Side chain swaps in a nanobody against the toxin CcdB

The target was the toxin CcdB from Stenotrophomonas: MAQYDVFKNPGRNPAIPYVVDVQSPSLDGYHRRMVVPLVLRAALQDIHHPTLNPLFVIERKQCVLHPLEMVSVPASKLGEPLHSLSAHANTLMDAIDMLISQT

The starting nanobody, numbered sequentially along its chain, was: EVQLVESGGGLVQPGGSLRLSCAASGYTFSAYANGWYRQAPGKGREFVAAILITGITNYADSVKGRFTISRDNSKNTVYLQMNSLRAEDTAVYYCAAENALGLDSDYWGQGTQVTVSS

Co-folded model of the target and the binder:
Amino acid sequence: MAQYDVFKNPGRNPAIPYVVDVQSPSLDGYHRRMVVPLVLRAALQDIHHPTLNPLFVIERKQCVLHPLEMVSVPASKLGEPLHSLSAHANTLMDAIDMLISQT
Amino acid sequence: EVQLVESGGGLVQPGGSLRLSCAASGYTFSAYANGWYRQAPGKGREFVAAILITGITNYADSVKGRFTISRDNSKNTVYLQMNSLRAEDTAVYYCAAENALGLDSDYWGQGTQVTVSS
Repeated sequence: MAQYDVFKNPGRNPAIPYVVDVQSPSLDGYHRRMVVPLVLRAALQDIHHPTLNPLFVIERKQCVLHPLEMVSVPASKLGEPLHSLSAHANTLMDAIDMLISQT
Repeated sequence: EVQLVESGGGLVQPGGSLRLSCAASGYTFSAYANGWYRQAPGKGREFVAAILITGITNYADSVKGRFTISRDNSKNTVYLQMNSLRAEDTAVYYCAAENALGLDSDYWGQGTQVTVSS
């Protein structure tokens, strides 16, 4: 598994079909992965910040990134990756930077 | 000791309303998302509603528009307002404290019975 890999959500929340791995490759030796929920756009009412909460299409579903709900999970709970968002790395990093780095 | 205690269940006629409460203690309430789940006899536990740490709510399609999840961090309590109840809503309702994913719920309540019958 690698940074920007998308997995099915191993948990029970049906509004969150996927998670994306945002963990640096230098940290691949750990047994946990930092993942960010991808929430179904259809499950959201009004909360959408274009930089913090970017939209992606995954398996033909519109999904919204929620960095404020970022979770550490055991790597063993993540199945096979569905695909990668590496082509959108700048968009993902802008969202994480807004959470952590911007004043 | 972590505890989640559900209350507010009971017998109600179709079309009626109930408000479930889940009182939490023994942990930092605001650091968890909360979920309501239900289990009818002979069936698996199914998702009803969730409220995330950020306050985002979501619902199973079968209850959307009739049920409302909310919470009060000052009282360490999460609520489920159930309106327009139907016989198919009959189940034991469980409160959970979990991450946003609903993965490996750290804490569950004992459940409260809701029965919708004429």

All structures and binding effects here are model predictions, and none is an experimental finding.

The first mutant was A31S/T54S/N58D/D106G, and its predicted affinity came out behind that of the starting design. In CDR2, T54 had hydrogen bonded to the target's E69 and rested against L68, while N58 had reached the target's N13 and A15. S54 held no lasting contact, and D58 only grazed the target's R12. Positions 31 and 106 had no steady partner before or after. A loosened CDR2 was the likely cost, though no single swap could be blamed. The starting design remained the template, the best design so far and the base for each new mutant.

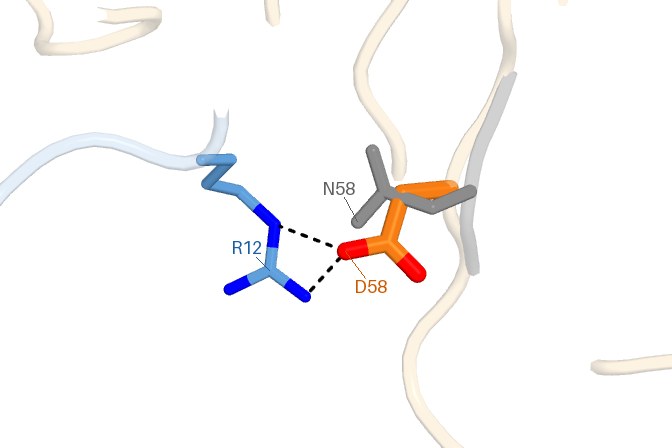
N58D near the target's R12, with the old binder laid onto the new pose, the old side chain in gray, the new one in orange and target residues in blue. Each close-up shows one of several predicted models, with close polar atoms joined by dashes; the description keeps to bonds found in a majority of the models.

With D104S in place, the target was predicted to be engaged less well than by the template. D104, in CDR3, had formed a salt bridge with the target's K77. Serine is shorter and uncharged, and the mutant could not be placed reliably on the target, which suggested that the charge pair helped anchor the loop.

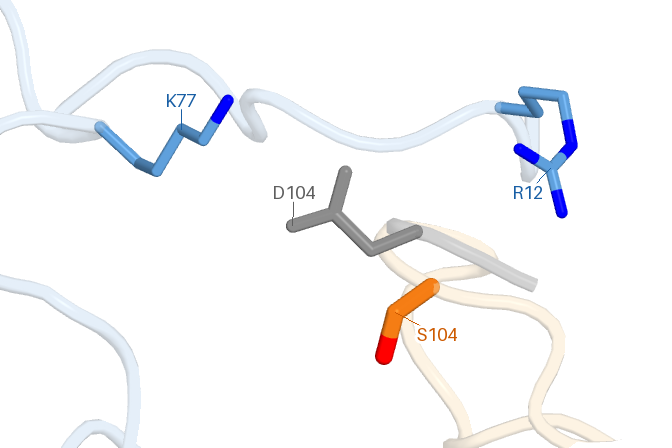
D104S with the target's R12 and K77.

By prediction, S105D made binding about the same. The CDR3 serine's hydrogen bond to the target's R12 became a salt bridge. That arginine was already paired with the binder's E98, so a second acid may have had little to add. The swap was not kept.

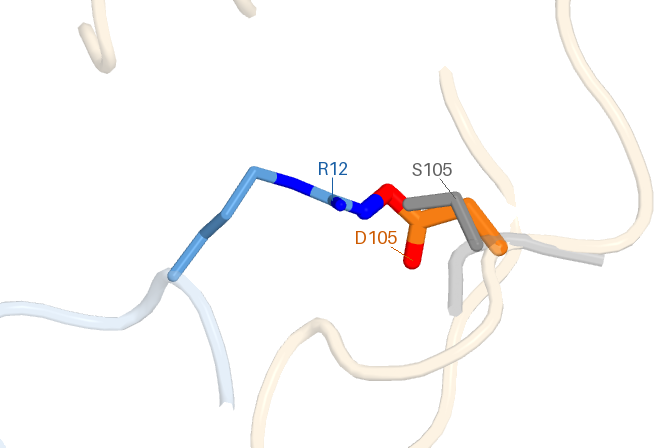
S105D with the target's R12.

I56N was modelled as affinity-lowering. I56, in CDR2, had leaned against the target's L44 and H66, and with asparagine there no dependable pose emerged. A polar amide was probably a poor substitute for a hydrocarbon side chain beside a leucine.

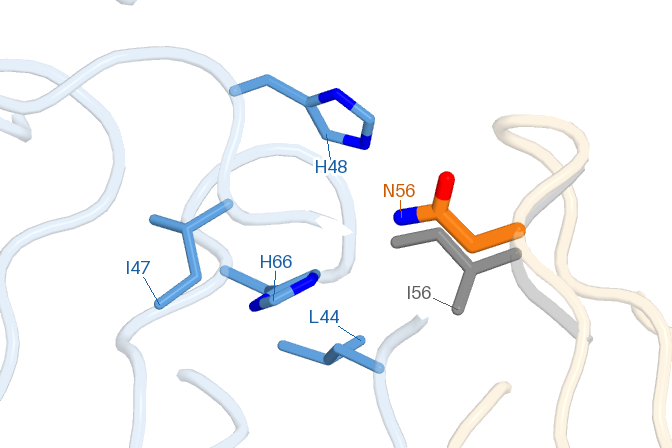
I56N with the target's L44, I47, H48 and H66.

For L52D/E98D/G102D/S105Y, computed binding deteriorated sharply, and the binder's position became uncertain. In the template, L52 lay against the target's E69, while E98, the backbone of G102 and S105 all bonded to the target's R12. The swaps put an acid next to an acid and altered three of the arginine's partners at once. Either could have hurt, but their shares could not be separated.

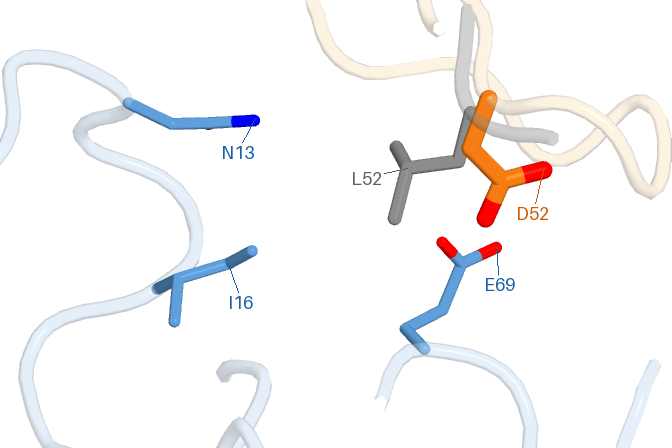
L52D with the target's N13, I16 and E69, the mutant laid onto the earlier design's pose.

Following T57I/L101F/L103I/D104R, the target was expected to be bound far worse than by the template. T57 had only brushed the target's A43, but the other three positions were well engaged. L101 sat among the target's N9, V19, P37 and V71, L103 met P10, G11 and V73, and D104 paired with K77. No trustworthy pose was found. Reshaping both leucines may have spoiled the fit, and an arginine facing the target's lysine would tend to repel it.

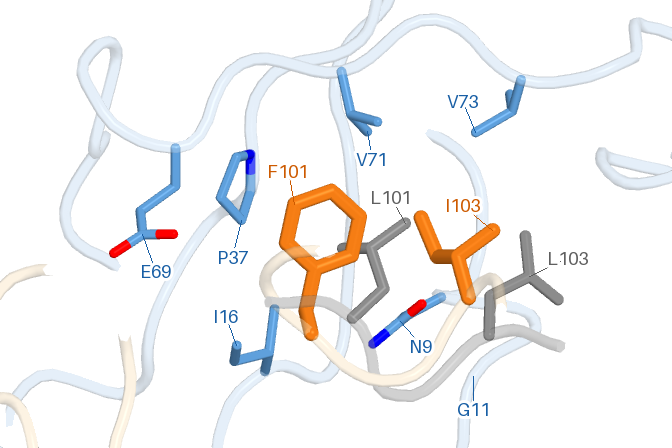
L101F and L103I with the target's N9, G11, I16, P37, E69, V71 and V73.

The predicted affinity of A50G fell behind the template's, and its pose was unresolved. A50, in CDR2, had only faint contact with the target's N13, so the contacts did not explain the loss. Glycine may have made the backbone there less stable.

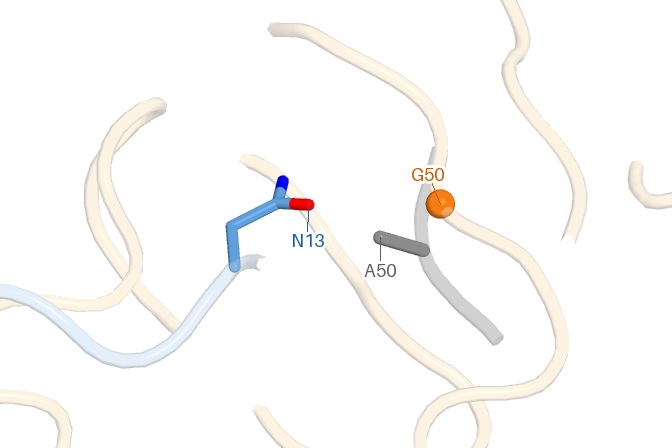
A50G with the target's N13.

With I53V/E98Q/L101Q/D104Y in place, modelled engagement was far worse than the template's, with no convincing placement. The binder lost the acids that had paired with the target's R12 and K77, and a polar glutamine replaced the leucine nestled against the target's V19, P37 and V71. I53 had bonded to the target's E69 through its backbone, which valine could in principle also do. The CDR3 swaps therefore seemed the likelier cause.

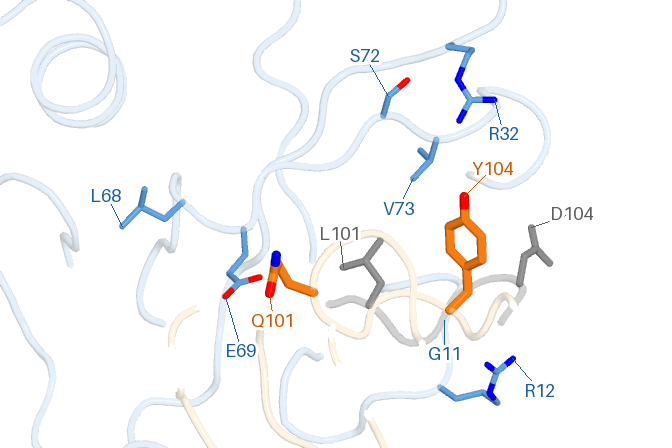
L101Q and D104Y with the target's G11, R12, R32, L68, E69, S72 and V73, the mutant laid onto the earlier design's pose.

I53H made binding weaker in the prediction and left the pose in doubt. The only contact of I53 had been that backbone hydrogen bond to the target's E69, so no lost side chain contact accounted for the result. The ring may have been awkward to accommodate in this part of CDR2.

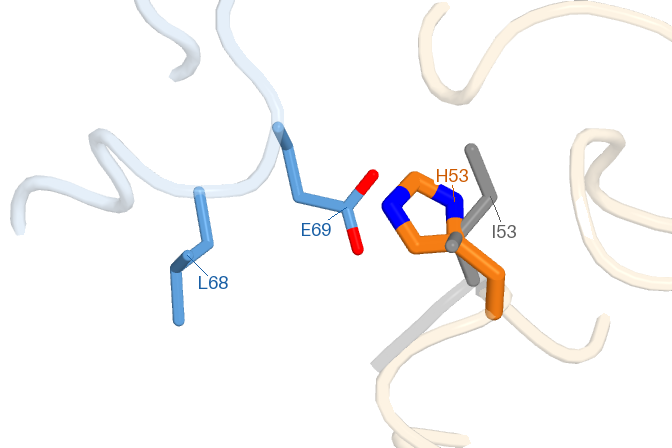
I53H with the target's L68 and E69.

I53K was predicted to be roughly affinity-preserving. The lysine kept the backbone bond and lay along the target's E69, but formed no salt bridge with it. A flexible chain apparently fitted where histidine had not, though an opposite charge nearby brought no clear gain. The template was unchanged.

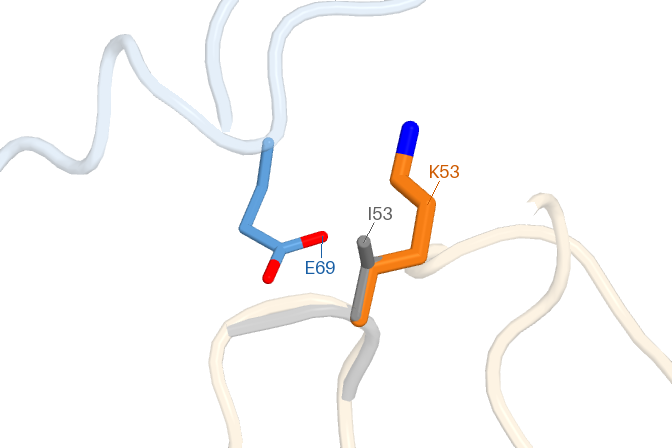
I53K with the target's E69.

For L52F/N58L/A100S/L101N, predicted binding improved, and the nanobody shifted on the target. L52 had touched only the target's E69, whereas F52 also reached I16, V39 and H66. L58 traded the asparagine's hydrogen bond to the target's N13 for nonpolar contact with A15, I16, V39 and L44. In CDR3, S100 lay against the target's V71, having lost the alanine's contacts with N13 and E69. N101 gave up the leucine's hydrophobic site and backbone bonds, and hydrogen bonded to the target's E69.

The shift also let the binder's Y59 pair backbone to backbone with the target's A43, and brought L103 against the target's V19 and V71. The backbone bonds from the binder's I53 and T54 to E69 disappeared. Broader hydrophobic coverage by CDR2 plausibly drove the gain, but the credit belonged to the four swaps as a set. This mutant became the template.

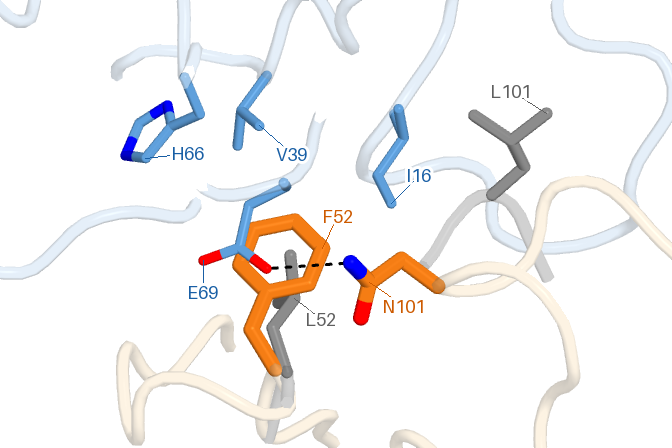
L101N and L52F with the target's I16, V39, H66 and E69, the old binder laid onto the new pose.

Following F52I/Y59E/L103Q/D104V, the target was predicted to be bound far worse than by the new template, and the model settled on no reliable complex. The swaps removed the ring covering the target's I16 and V39, the tyrosine beside Q45, the leucine on V19 and V71, and the acid paired with K77. Both loops were probably weakened, so the result said little about any one position.

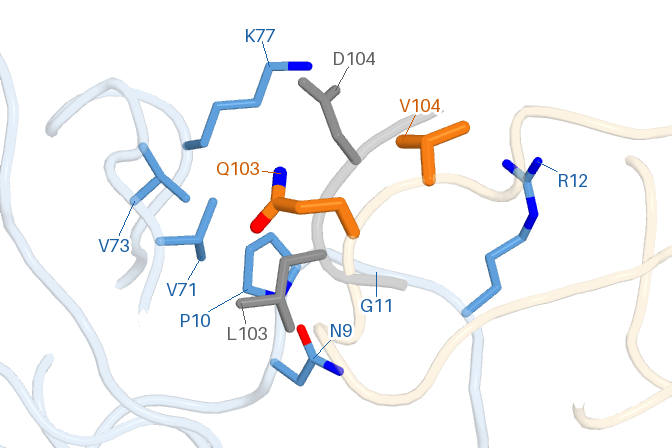
L103Q and D104V with the target's N9, P10, G11, R12, V71, V73 and K77.

The computed affinity of T54S came out ahead of the template's. Serine kept the hydrogen bond to the target's E69 while dropping the threonine's nonpolar contact with it. Elsewhere, the binder's L58 gained the target's A43, L103 gained P37, and E98 bonded to N13, while S100 and N101 each lost some contact. Removing a methyl group may have let the interface settle more closely. This swap had been part of the weaker first mutant, but alone and in the shifted pose it helped, and it joined the template.

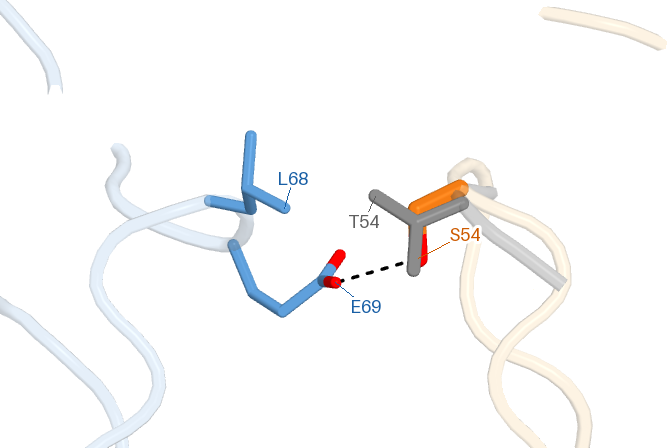
T54S with the target's L68 and E69.

With F52L/S54T/L58S/N101L in place, predicted engagement was far worse than the template's. Three of these swaps restored starting residues, and the pose shifted to recover many starting contacts. L101 returned to the target's V19, P37 and V71, and T54 regained its backbone bond to E69. However, L52 touched only E69, S58 merely skimmed the target, and the binder's Y59 lost its bond to A43. The recovered contacts apparently could not make up for uncovering the target's I16 and V39.

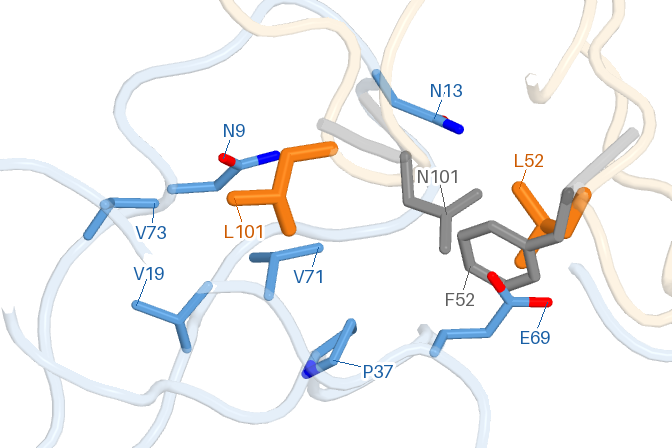
N101L and F52L with the target's N9, N13, V19, P37, E69, V71 and V73.

According to the model, G102N made binding much weaker. The glycine backbone in CDR3 had hydrogen bonded to the target's N9, whereas asparagine rested against N13. The neighboring L103 also lost the target's P37. Glycine permits tight turns and close approaches, and a side chain here probably disturbed the loop's fit.

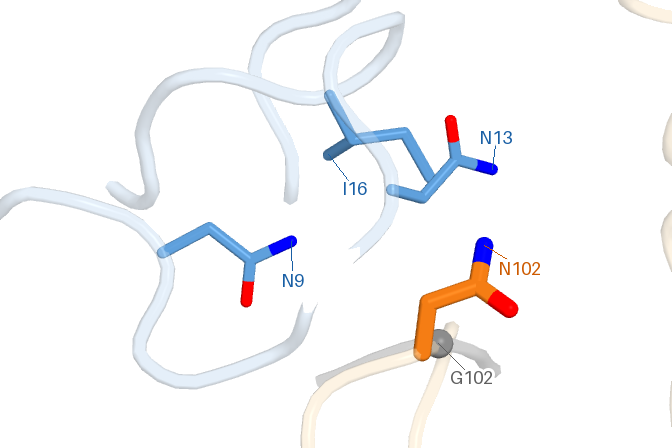
G102N with the target's N9, N13 and I16.

S54Y was predicted to be strongly affinity-lowering. The tyrosine lay against the target's L68 and E69 but lacked the serine's hydrogen bond. Across the interface, the binder's G102 lost its bond to the target's N9, and L103 lost P37. Since serine had also beaten threonine in this pose, position 54 appeared to suit a small hydroxyl side chain, with extra bulk disturbing even CDR3.

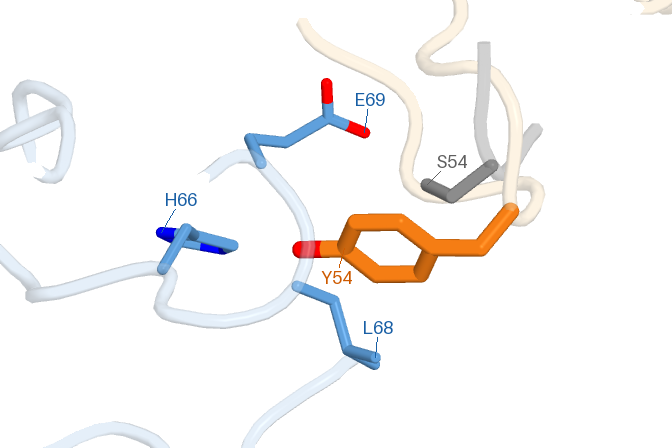
S54Y with the target's H66, L68 and E69.

For D106G, modelled binding improved. Both the old and the new CDR3 residue only grazed the target's R12, but the backbone of the adjacent Y107 now hydrogen bonded to that arginine. A close approach of like charges, the binder's K64 and the target's R41, also disappeared, as did the bond from E98 to the target's N13. Glycine's flexibility may have let the backbone turn toward R12. Like T54S, this swap had been hidden in the first mutant, and it now entered the template.

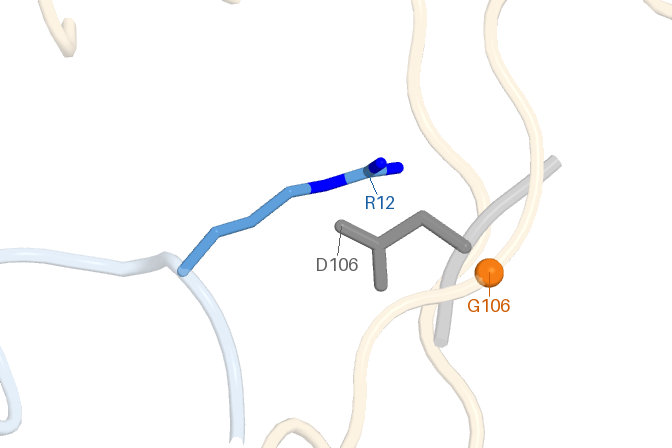
D106G with the target's R12.

Following S105Y, the target was expected to be bound far worse than by the template. S105 had sat against the target's R12, while tyrosine instead touched and hydrogen bonded to K77. The binder's K64 also lost contact with the target's Q45. The contacts did not fully explain so large a drop, but the earlier tolerance of aspartate suggested that a compact residue beside R12 fitted better than a large ring.

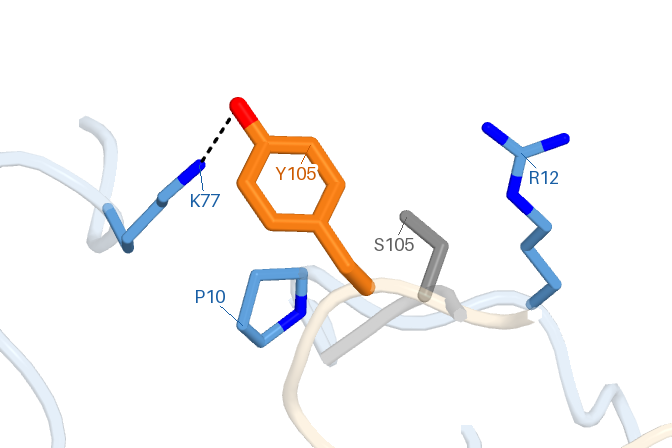
S105Y with the target's P10, R12 and K77.

The predicted affinity of L103S came out far behind the template's. The leucine had covered the target's V19, P37 and V71, whereas serine reached only P10. The binder's F52, L58 and E98 each lost a contact too. Serine was probably too small and polar for this hydrophobic patch, and the swap was discarded.

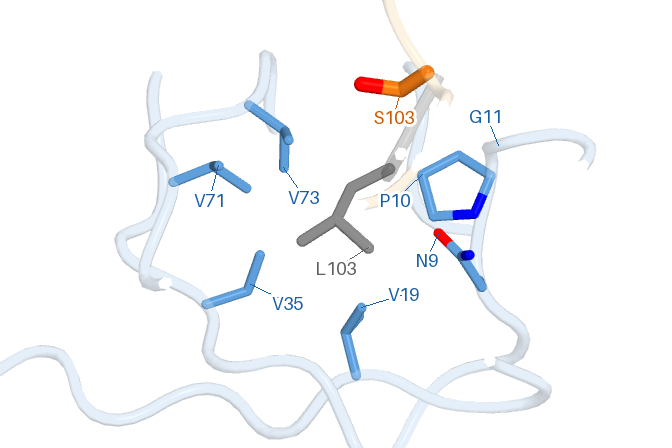
L103S with the target's N9, P10, G11, V19, V35, V71 and V73.

The best design overall carried L52F/T54S/N58L/A100S/L101N/D106G. It had a confidently modelled interface and was predicted to bind far better than the starting nanobody.

Its sequence was: EVQLVESGGGLVQPGGSLRLSCAASGYTFSAYANGWYRQAPGKGREFVAAIFISGITLYADSVKGRFTISRDNSKNTVYLQMNSLRAEDTAVYYCAAENSNGLDSGYWGQGTQVTVSS

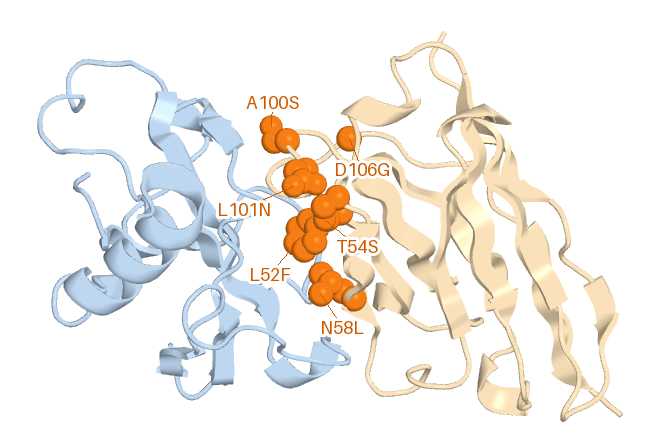
The whole final complex, with the target in pale blue, the binder in pale orange and the side chains that differ from the start as orange spheres.

For this target, the predictions favored hydrophobic cover from both loops. In CDR2, an aromatic residue at 52 and a leucine at 58 together covered the target's A15, I16, V39 and L44, although their benefit was never isolated from the swaps at 100 and 101. In CDR3, a leucine at 103 covered the target's V19, P37 and V71.

Around that core, the favored design offered the target's E69 neutral hydrogen bond donors, a small serine at 54 and an asparagine at 101. It placed acids at 98 and 104 opposite the target's R12 and K77, and glycines at 102 and 106 where the CDR3 backbone approached N9 and R12. The binder's F47, Y59, K64 and W108 added supporting contacts.

The predictions argued against tyrosine at 54 or 105, a side chain at 102, a small polar residue at 103 and loss of the acid at 104. In the starting pose, they also disfavored glycine at 50, histidine at 53 and asparagine at 56. Extra charges at 53 and 105 brought no clear predicted gain, even beside opposite charges on the target.